# Substitutions in a minibinder against ribosomal protein eL13

The target is large ribosomal subunit protein eL13 from Sulfurisphaera tokodaii: MVEPIVKRPHYRFEIRKKDTKIGKGFSLKELKESGFSVQEAKKLRVRIDKRRKTSYPENVEVLKKLKEQLQQKKQAQ

The starting design is an 86-residue minibinder with three helices: HNHHYEQQLEHEAIQAIMQMHYVSAQAVKELKKKGAKDAVARVNRIADDADLAALNAQSYKEQIRIYDDATQDVKMIAEAVVFADD

Folding the sequences together gives this model.
């Protein structure tokens, strides 16, 4: 099926990071800055990119929010 | 019940949480570049409301729906401002 020409421009806004999406993995620096241990991340199956040395504030905030939500959900049960 | 099925849903819920917060953070960044302060506030409210609703969720499927819906709403707000050429 041929995709319509205009379909992609209407939906082409994609929120991007350069070489880092959540699906590629968080750097070790991002884990450290968010208070996540490598062991915690592995237990939750959070992907780790050991090669990337950068730390993006957005990724650190995502990990902090994840940790906070999981802790609050655990206590509410 | 299938133990692996529940673990898969838990994993998907964790991904939905991270995706919504990632999308929200990127939207706020782009909206601030545009000076769209009202849209920034709305995105932050959507994210906060999703987190609160998820605390009351009774299943991983419900958590996934809450966060997927919030992600879509954030994208729609950001797209409207970025392409606010009308």
């Amino acid at each position: 099926m041929v995709e319509p020409i205009v379909k992609r421009p209407h939906y082409r806004f994609e929120i991007r990071k350069k070489d880092t999406k959540i699906g590629k993995g968080f750097s070790l620096k991002e884990l450290k800055e968010s208070g996540f241990s490598v062991q915690e991340a592995k237990k939750l199956r959070v992907r780790i990119d050991k090669r990337r040395k950068t730390s993006y504030p957005e990724n650190v905030e995502v990990l902090k929010k994840l940790k906070e939500q999981l802790q609050q959900k655990k206590q509410a049960q | 019940h299938n133990h692996h099925y529940e673990q898969q849903l838990e994993h998907e819920a964790i991904q939905a949480i991270m995706q919504m917060h990632y999308v929200s953070a990127q939207a706020v960044k782009e909206l601030k570049k545009k000076g769209a302060k009202d849209a920034v506030a709305r995105v932050n409210r959507i994210a906060d409301d999703a987190d609160l609703a998820a605390l009351n969720a009774q299943s991983y499927k419900e958590q996934i729906r809450i966060y997927d819906d919030a992600t879509q709403d954030v994208k729609m707000i950001a797209e409207a401002v970025v392409f606010a050429d009308d």

Binder helix 1 lies across a nonpolar patch formed by target Phe26, Leu44, Val46, Val62 and Leu66, with the target's charged Arg45 and Glu58 at either end. Helix 2 meets target Gln69, Gln72 and Lys73, while helix 3 reaches target Gln69 and Phe13. All structures here are computer models, and every effect on binding is predicted from them rather than measured. Each mutant is built on the best design so far and compared with it.

1. Give me a call on M18I + V23I: keep, cut, or indifferent? Keep; predicted binding improves greatly. Binder Ile18 retains methionine's contacts with target Phe26, Val62 and Leu66 but loses Val46. Binder Val23 grazes target Ile15, whereas Ile23 has no stable partner. Elsewhere, binder His11 gains packing against target Leu44 and a hydrogen bond to Arg45. Helix 1 may sit better as a result, though neither substitution can be credited alone. Both carry forward.

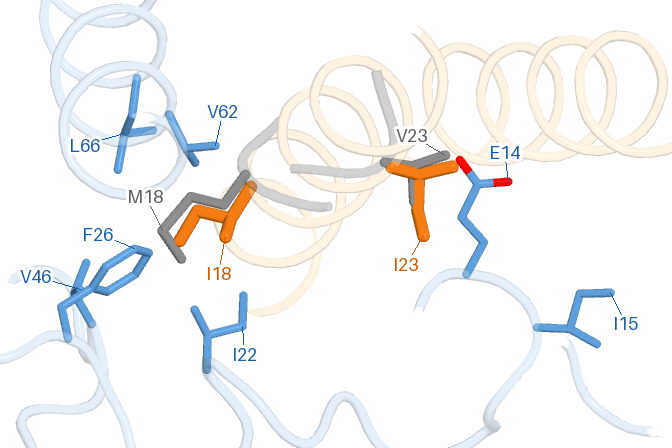
M18I + V23I near target Ile15, Phe26, Val46, Val62 and Leu66, with old side chains in gray, new ones in orange and target residues in blue. Throughout, dashed lines are the polar contacts of just the one model drawn; the text counts only contacts that most of the models share.

2. Does the I18F + A78N mutant hold on to the target more tightly? Seemingly not; its predicted grip loosens sharply, and it is dropped. Beforehand, binder Ile18 rests against target Phe26, Val62 and Leu66, and binder Ala78 has no lasting contact. The mutant cannot be placed reliably on the target, so its contacts are unknown. A rigid ring may crowd the nonpolar patch, but asparagine, a poor helix former, could also unsettle helix 3.

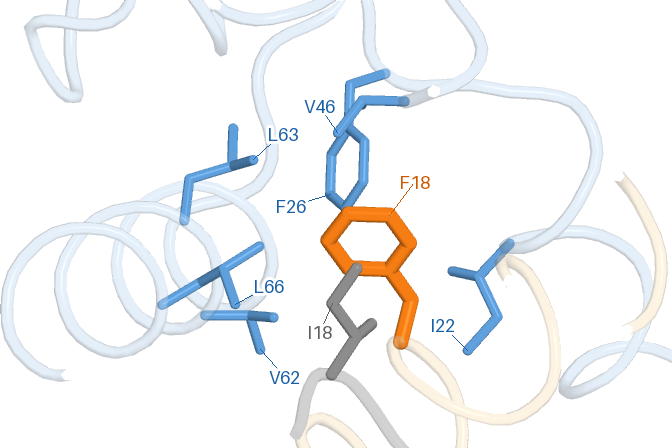
I18F among target Phe26, Val46, Val62 and Leu66.

3. Which tag fits the D51L mutant: better, worse, or tie? Worse, by a large predicted margin, so binder Asp51 stays. The aspartate lies against target Gln69 and shares a backbone hydrogen bond with it, while leucine yields no trustworthy model of the complex. As this is the only substitution, the result suggests that a short polar residue suits this polar edge better than a bulkier hydrophobic one.

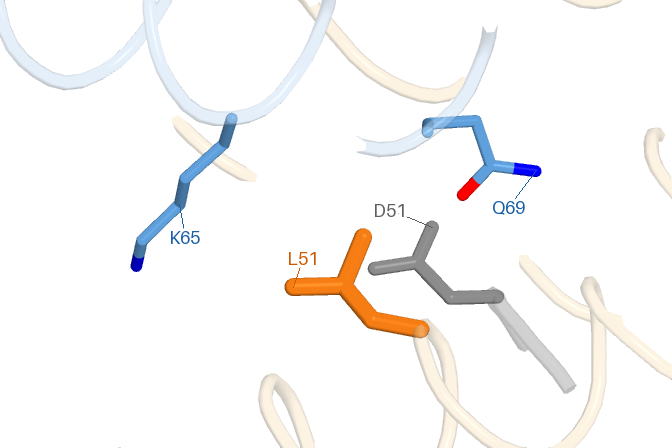
D51L beside target Lys65 and Gln69.

4. May I ask whether Q8E + H21L is bad news for binding? Yes, the prediction is very bad news, and neither is kept. Binder Glu8 turns glutamine's faint contact with target Arg45 into a salt bridge. Binder Leu21 keeps histidine's partners, target Val62 and Lys65, and adds Leu66 and Gln69. However, the binder shifts, and despite other gains its His11, Ile14 and Ile18 lose target Leu44, Leu66 and Val62, respectively. That lost packing may outweigh the new contacts.

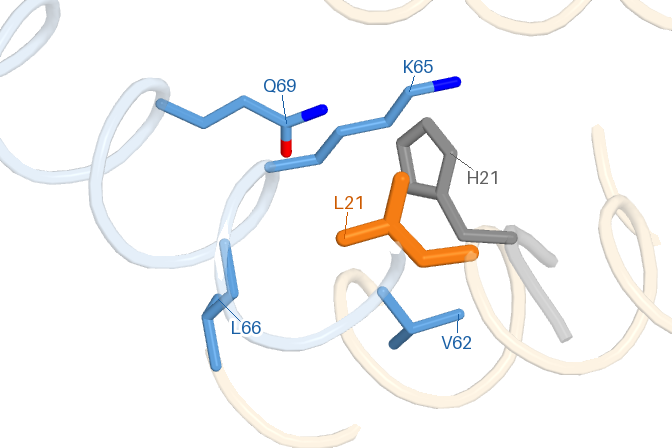
H21L with target Val62, Lys65, Leu66 and Gln69.

5. Is the E79R mutant a stronger or weaker binder than the best design so far? Stronger, by prediction, and it carries forward. Binder Glu79 in helix 3 has no consistent partner, and Arg79 only brushes target Pro9 and His10, while binder Ile18 loses target Val62. These contacts do not explain the gain.

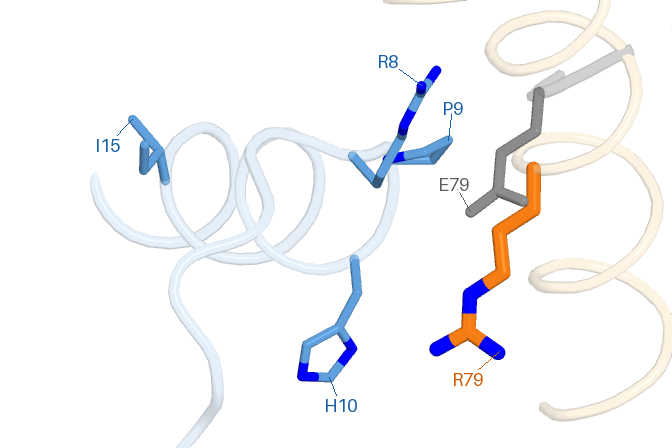
E79R near target Arg8, Pro9, His10 and Ile15.

6. True or false: relative to the best design so far, Q26M + K29R would favor binding? False; predicted binding is about the same, and the pair is set aside. Binder Gln26 skims target Glu58, whereas Met26 lies against Ile5, Phe13 and Glu58 of the target. Binder Arg29 preserves lysine's salt bridge to target Glu58 and also reaches Ile5. As the binder moves, its Ala54, Leu55 and Ala57 lose backbone hydrogen bonds to target Lys73, perhaps cancelling the added packing.

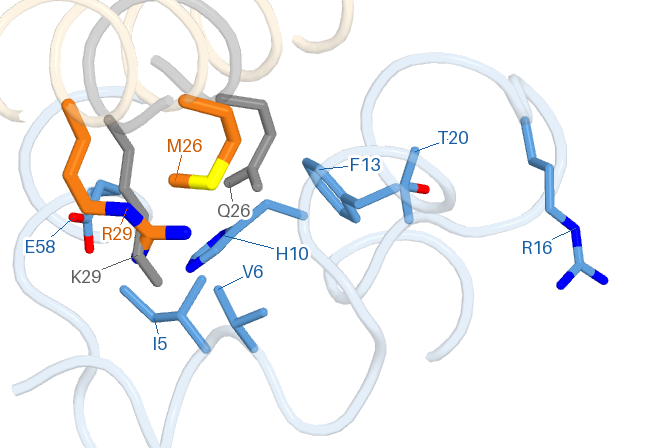
Q26M + K29R with target Ile5, Phe13 and Glu58.

7. What is your call on Q26L: keep, cut, or indifferent? Cut; predicted binding worsens. Like glutamine, binder Leu26 makes only glancing contact with target Glu58. The binder repositions, picking up some packing elsewhere, but its Leu55 and Ala57 lose backbone hydrogen bonds to target Lys73. Branched leucine seems unable to offer the reach of the longer, more flexible methionine.

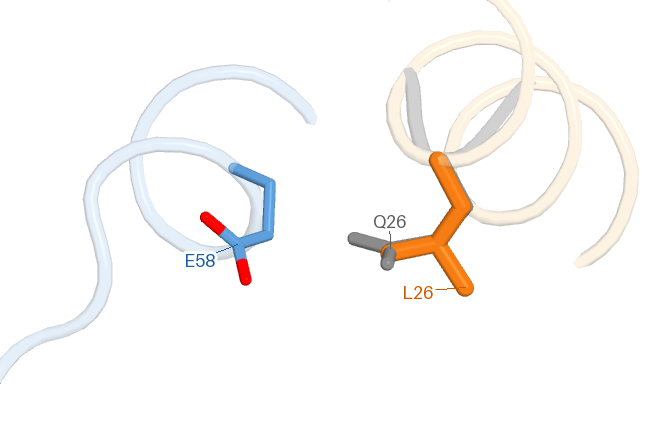
Q26L beside target Glu58, with the old binder overlaid on the new pose.

8. Does the I23V + A25I + Q26M mutant grip the target more tightly? Seemingly yes, by a slight predicted margin, and all three carry forward. In a shifted pose, light touches become fuller contacts. Binder Val23 settles against target Phe13, and binder Met26 against target Phe13 and Glu58. Where binder Ala25 hardly reaches target Glu58, Ile25 spans target Glu58, Glu61 and Val62, plausibly filling space that alanine leaves empty. Binder Gln63 also gains a hydrogen bond to target Lys73 as binder Ala54 loses one. The credit cannot be divided among the three.

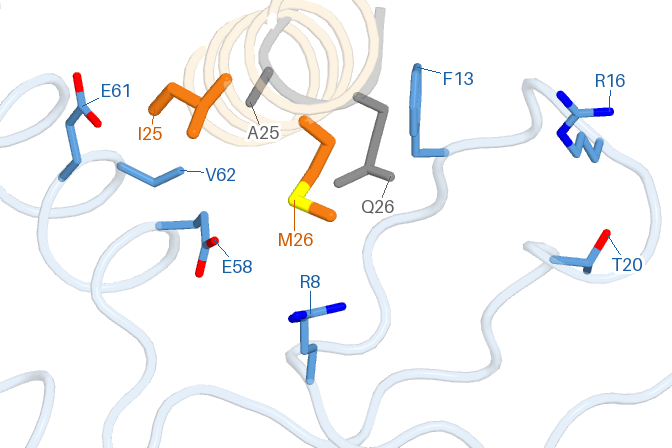
Q26M + A25I with target Phe13, Glu58, Glu61 and Val62.

9. How would you tag I17L + K29R: better, worse, or tie? A predicted tie, so neither is adopted. Binder Leu17 covers target Leu66 as isoleucine does, and adds Gln69. Binder Arg29 keeps the salt bridge to target Glu58 but not lysine's packing against it. The pose changes, and binder Ile25 loses target Val62. These conservative substitutions appear to trade small gains for small losses.

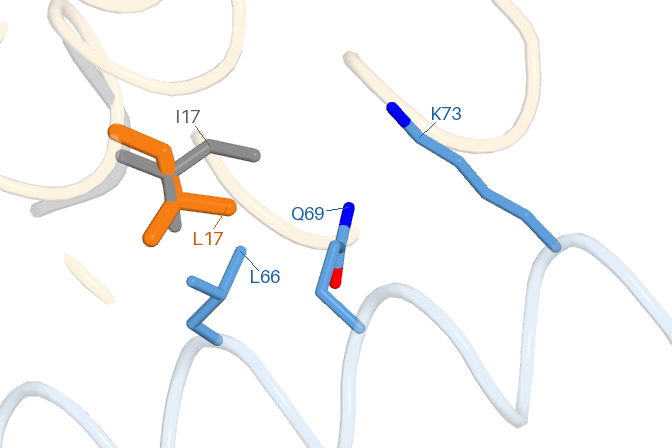
I17L near target Leu66, Gln69 and Lys73.

10. Would you say I25N + E30G is bad news for binding? Yes; predicted binding weakens, and the pair is discarded. Binder Asn25 only skims target Glu58, Glu61 and Val62, which isoleucine covers well. Binder Gly30 gives up glutamate's packing against target Ile15 and just grazes Phe13. The binder also shifts, bringing its Lys29 near the like-charged target Lys21. Lost packing, repulsion and glycine's tendency to loosen helices could all contribute.

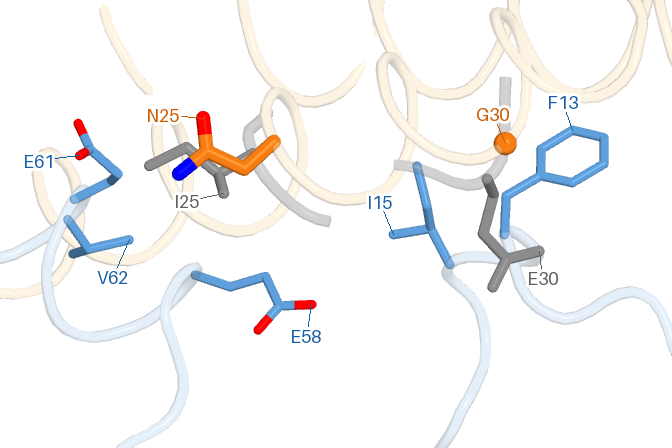
I25N + E30G with target Phe13, Ile15, Glu58, Glu61 and Val62.

11. Is the I18M + K29R mutant stronger or weaker than the best design so far? Slightly stronger in the prediction, and both carry forward. With the pose adjusted, binder Met18 keeps isoleucine's contacts with target Phe26, Val46, Val62 and Leu66, losing Tyr11. Binder Arg29 maintains the salt bridge to target Glu58 without lysine's packing. The contacts offer no clear reason for the gain, but the patch evidently accepts either aliphatic residue at binder position 18.

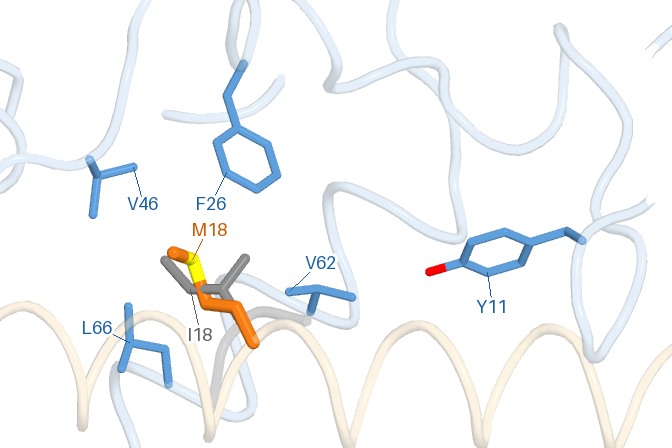
I18M among target Tyr11, Phe26, Val46, Val62 and Leu66.

12. True or false: M18W would favor binding to the target? False; it is predicted to disfavor binding, so binder Met18 stays. Tryptophan still meets target Phe26, Val62 and Leu66, but leaves Val46 and reaches Ile5 and Ile22 as the binder moves. Its broad, rigid ring probably fits the patch less well than an aliphatic chain, a reading consistent with the phenylalanine in mutant 2.

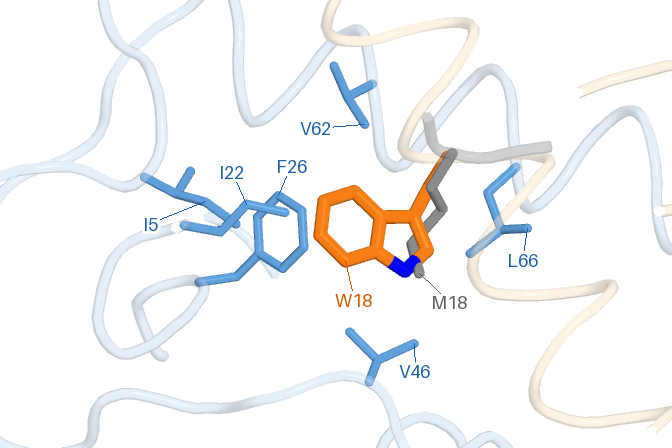
M18W with target Ile5, Ile22, Phe26, Val46, Val62 and Leu66.

13. Give me a call on H11Y: keep, cut, or indifferent? Indifferent; predicted binding is flat, and binder His11 remains. Both rings lie against target Arg45, so tyrosine seems to do the same job as histidine. The shifted binder gains hydrogen bonds from its Gln7 to target Arg45 and from its Glu12 to target Arg8, with no evident benefit.

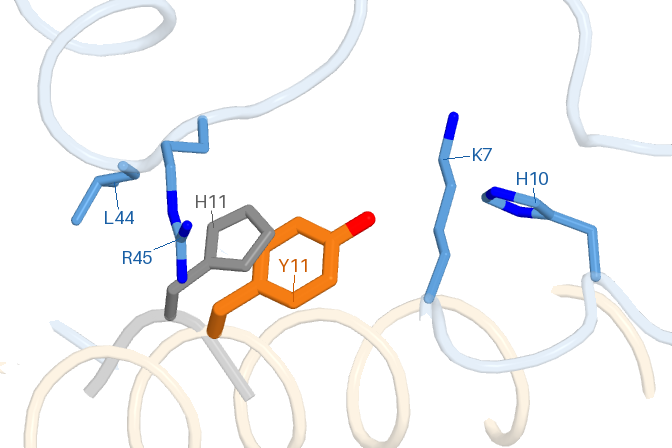
H11Y beside target Lys7, His10, Leu44 and Arg45.

14. Does the L55Y + K75W mutant hold the target more tightly? Seemingly not; its modelled grip is far looser, and it is dropped. Binder Leu55 rests on target Gln72 and Lys73, whereas Tyr55 rests on target Gln72 and Ala76 and has a backbone hydrogen bond to Lys73. Binder Trp75 covers target Tyr11 and Phe13, where lysine only brushes Phe13. In the altered pose, however, binder Ile25 and Asp51 lose packing against target Val62 and Gln69, respectively, and binder Gln63 loses its hydrogen bond to target Lys73. Either ring, or both, may push the binder off these established contacts.

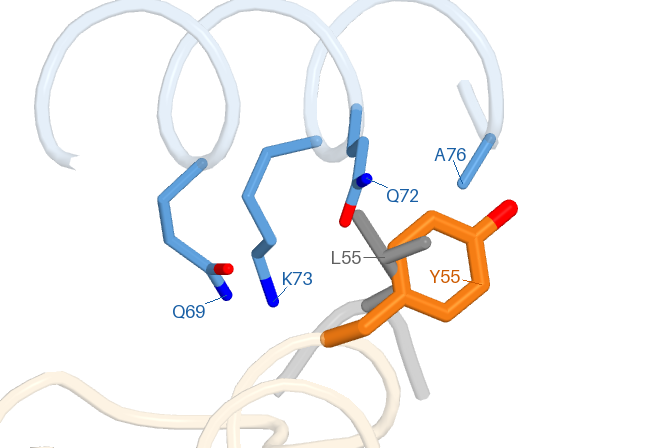
L55Y near target Gln69, Gln72, Lys73 and Ala76.

15. Which tag suits K75E: better, worse, or tie? Tie, as computed, so binder Lys75 stays. Glutamate makes fuller contact with target Phe13 than lysine does, but sits near the negative target Glu14. Repulsion may offset the extra packing, which includes binder Gln19 against target Ile15 and Lys17.

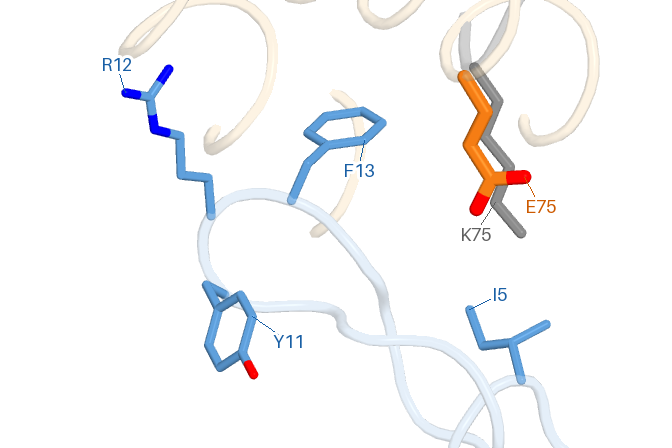
K75E with target Tyr11, Arg12 and Phe13.

16. May I ask whether H11Q + I25V is bad news for binding? Yes; binding is predicted to weaken, and neither is kept. Binder Gln11 lies against target Arg45 just as histidine does. Binder Val25, one carbon smaller than isoleucine, keeps target Glu58 and Glu61 but misses Val62 in the shifted pose. This agrees with mutant 10 in suggesting that position 25 needs nonpolar reach, although H11Q may share the blame.

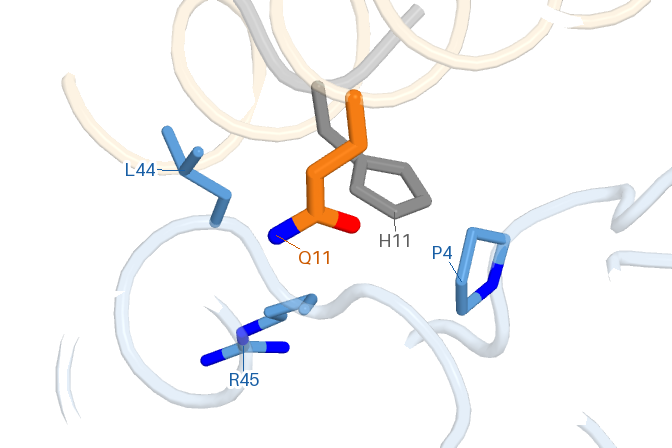
H11Q beside target Pro4, Leu44 and Arg45.

17. Is the R79E mutant a stronger or weaker binder than the best design so far? Neither; it is predicted to be about on par, and binder Arg79 stays. Arginine only grazes target Phe13, while glutamate lies against it but approaches the like-charged target Glu14, effects that may cancel. Since this reverses the substitution in mutant 5 at no clear cost, arginine's advantage seems to depend on the rest of the design.

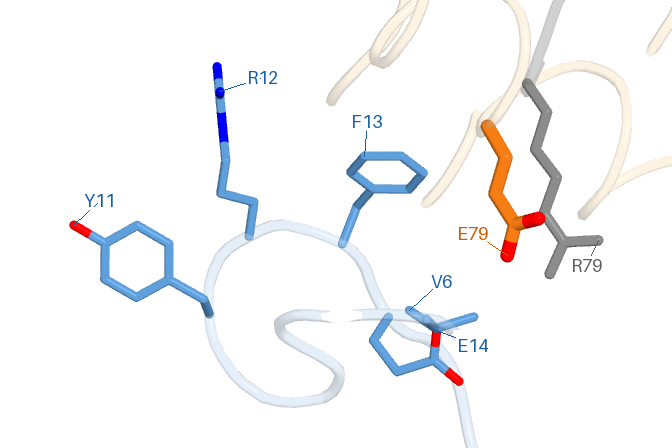
R79E near target Tyr11, Arg12, Phe13 and Glu14.

The best design overall is mutant 11: HNHHYEQQLEHEAIQAIMQMHYVSIMAVRELKKKGAKDAVARVNRIADDADLAALNAQSYKEQIRIYDDATQDVKMIARAVVFADD

It differs from the start by A25I + Q26M + K29R + E79R, positions 18 and 23 having returned to their starting residues. It is predicted to bind far better than the start, and its interface is modelled with confidence.

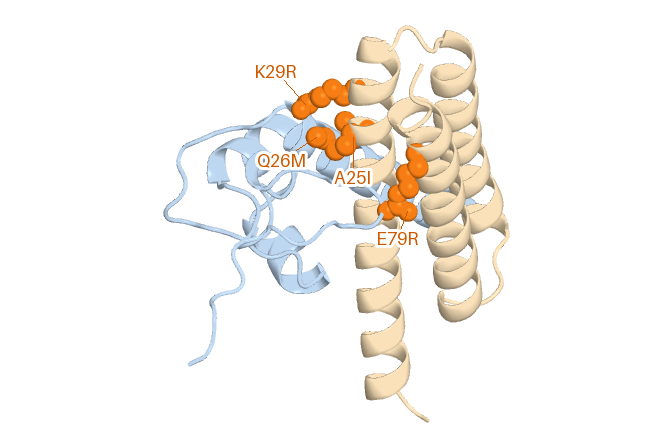
The whole final complex, with the target in pale blue, the binder in pale orange and side chains that differ from the start as orange spheres.

For this target, the predictions favor an aliphatic face on binder helix 1, with Ile14, Ile17 and Met18 covering the patch around target Phe26 and Leu66. Binder position 18 takes methionine or isoleucine, and position 17 appears to tolerate leucine. Near target Glu58, they favor binder Ile25, which also reaches target Val62, together with a flexible Met26 and a lysine or arginine at position 29 for the salt bridge, though these choices are seen only in combined mutants. Binder position 11 accepts histidine or tyrosine against target Arg45. The polar edge at target Gln69 and Lys73 is met by binder Asp51, Gln63 and Tyr67, with Leu55 alongside, while binder positions 75 and 79 each tolerate either charge in the final design.

The predictions disfavor aromatic bulk at binder position 18 and leucine at 26 or 51. On the less certain evidence of paired substitutions, they also disfavor a smaller or polar residue at 25, as well as Q8E + H21L and L55Y + K75W. New contacts tend to bring little predicted benefit when the binder must give up established ones to make them.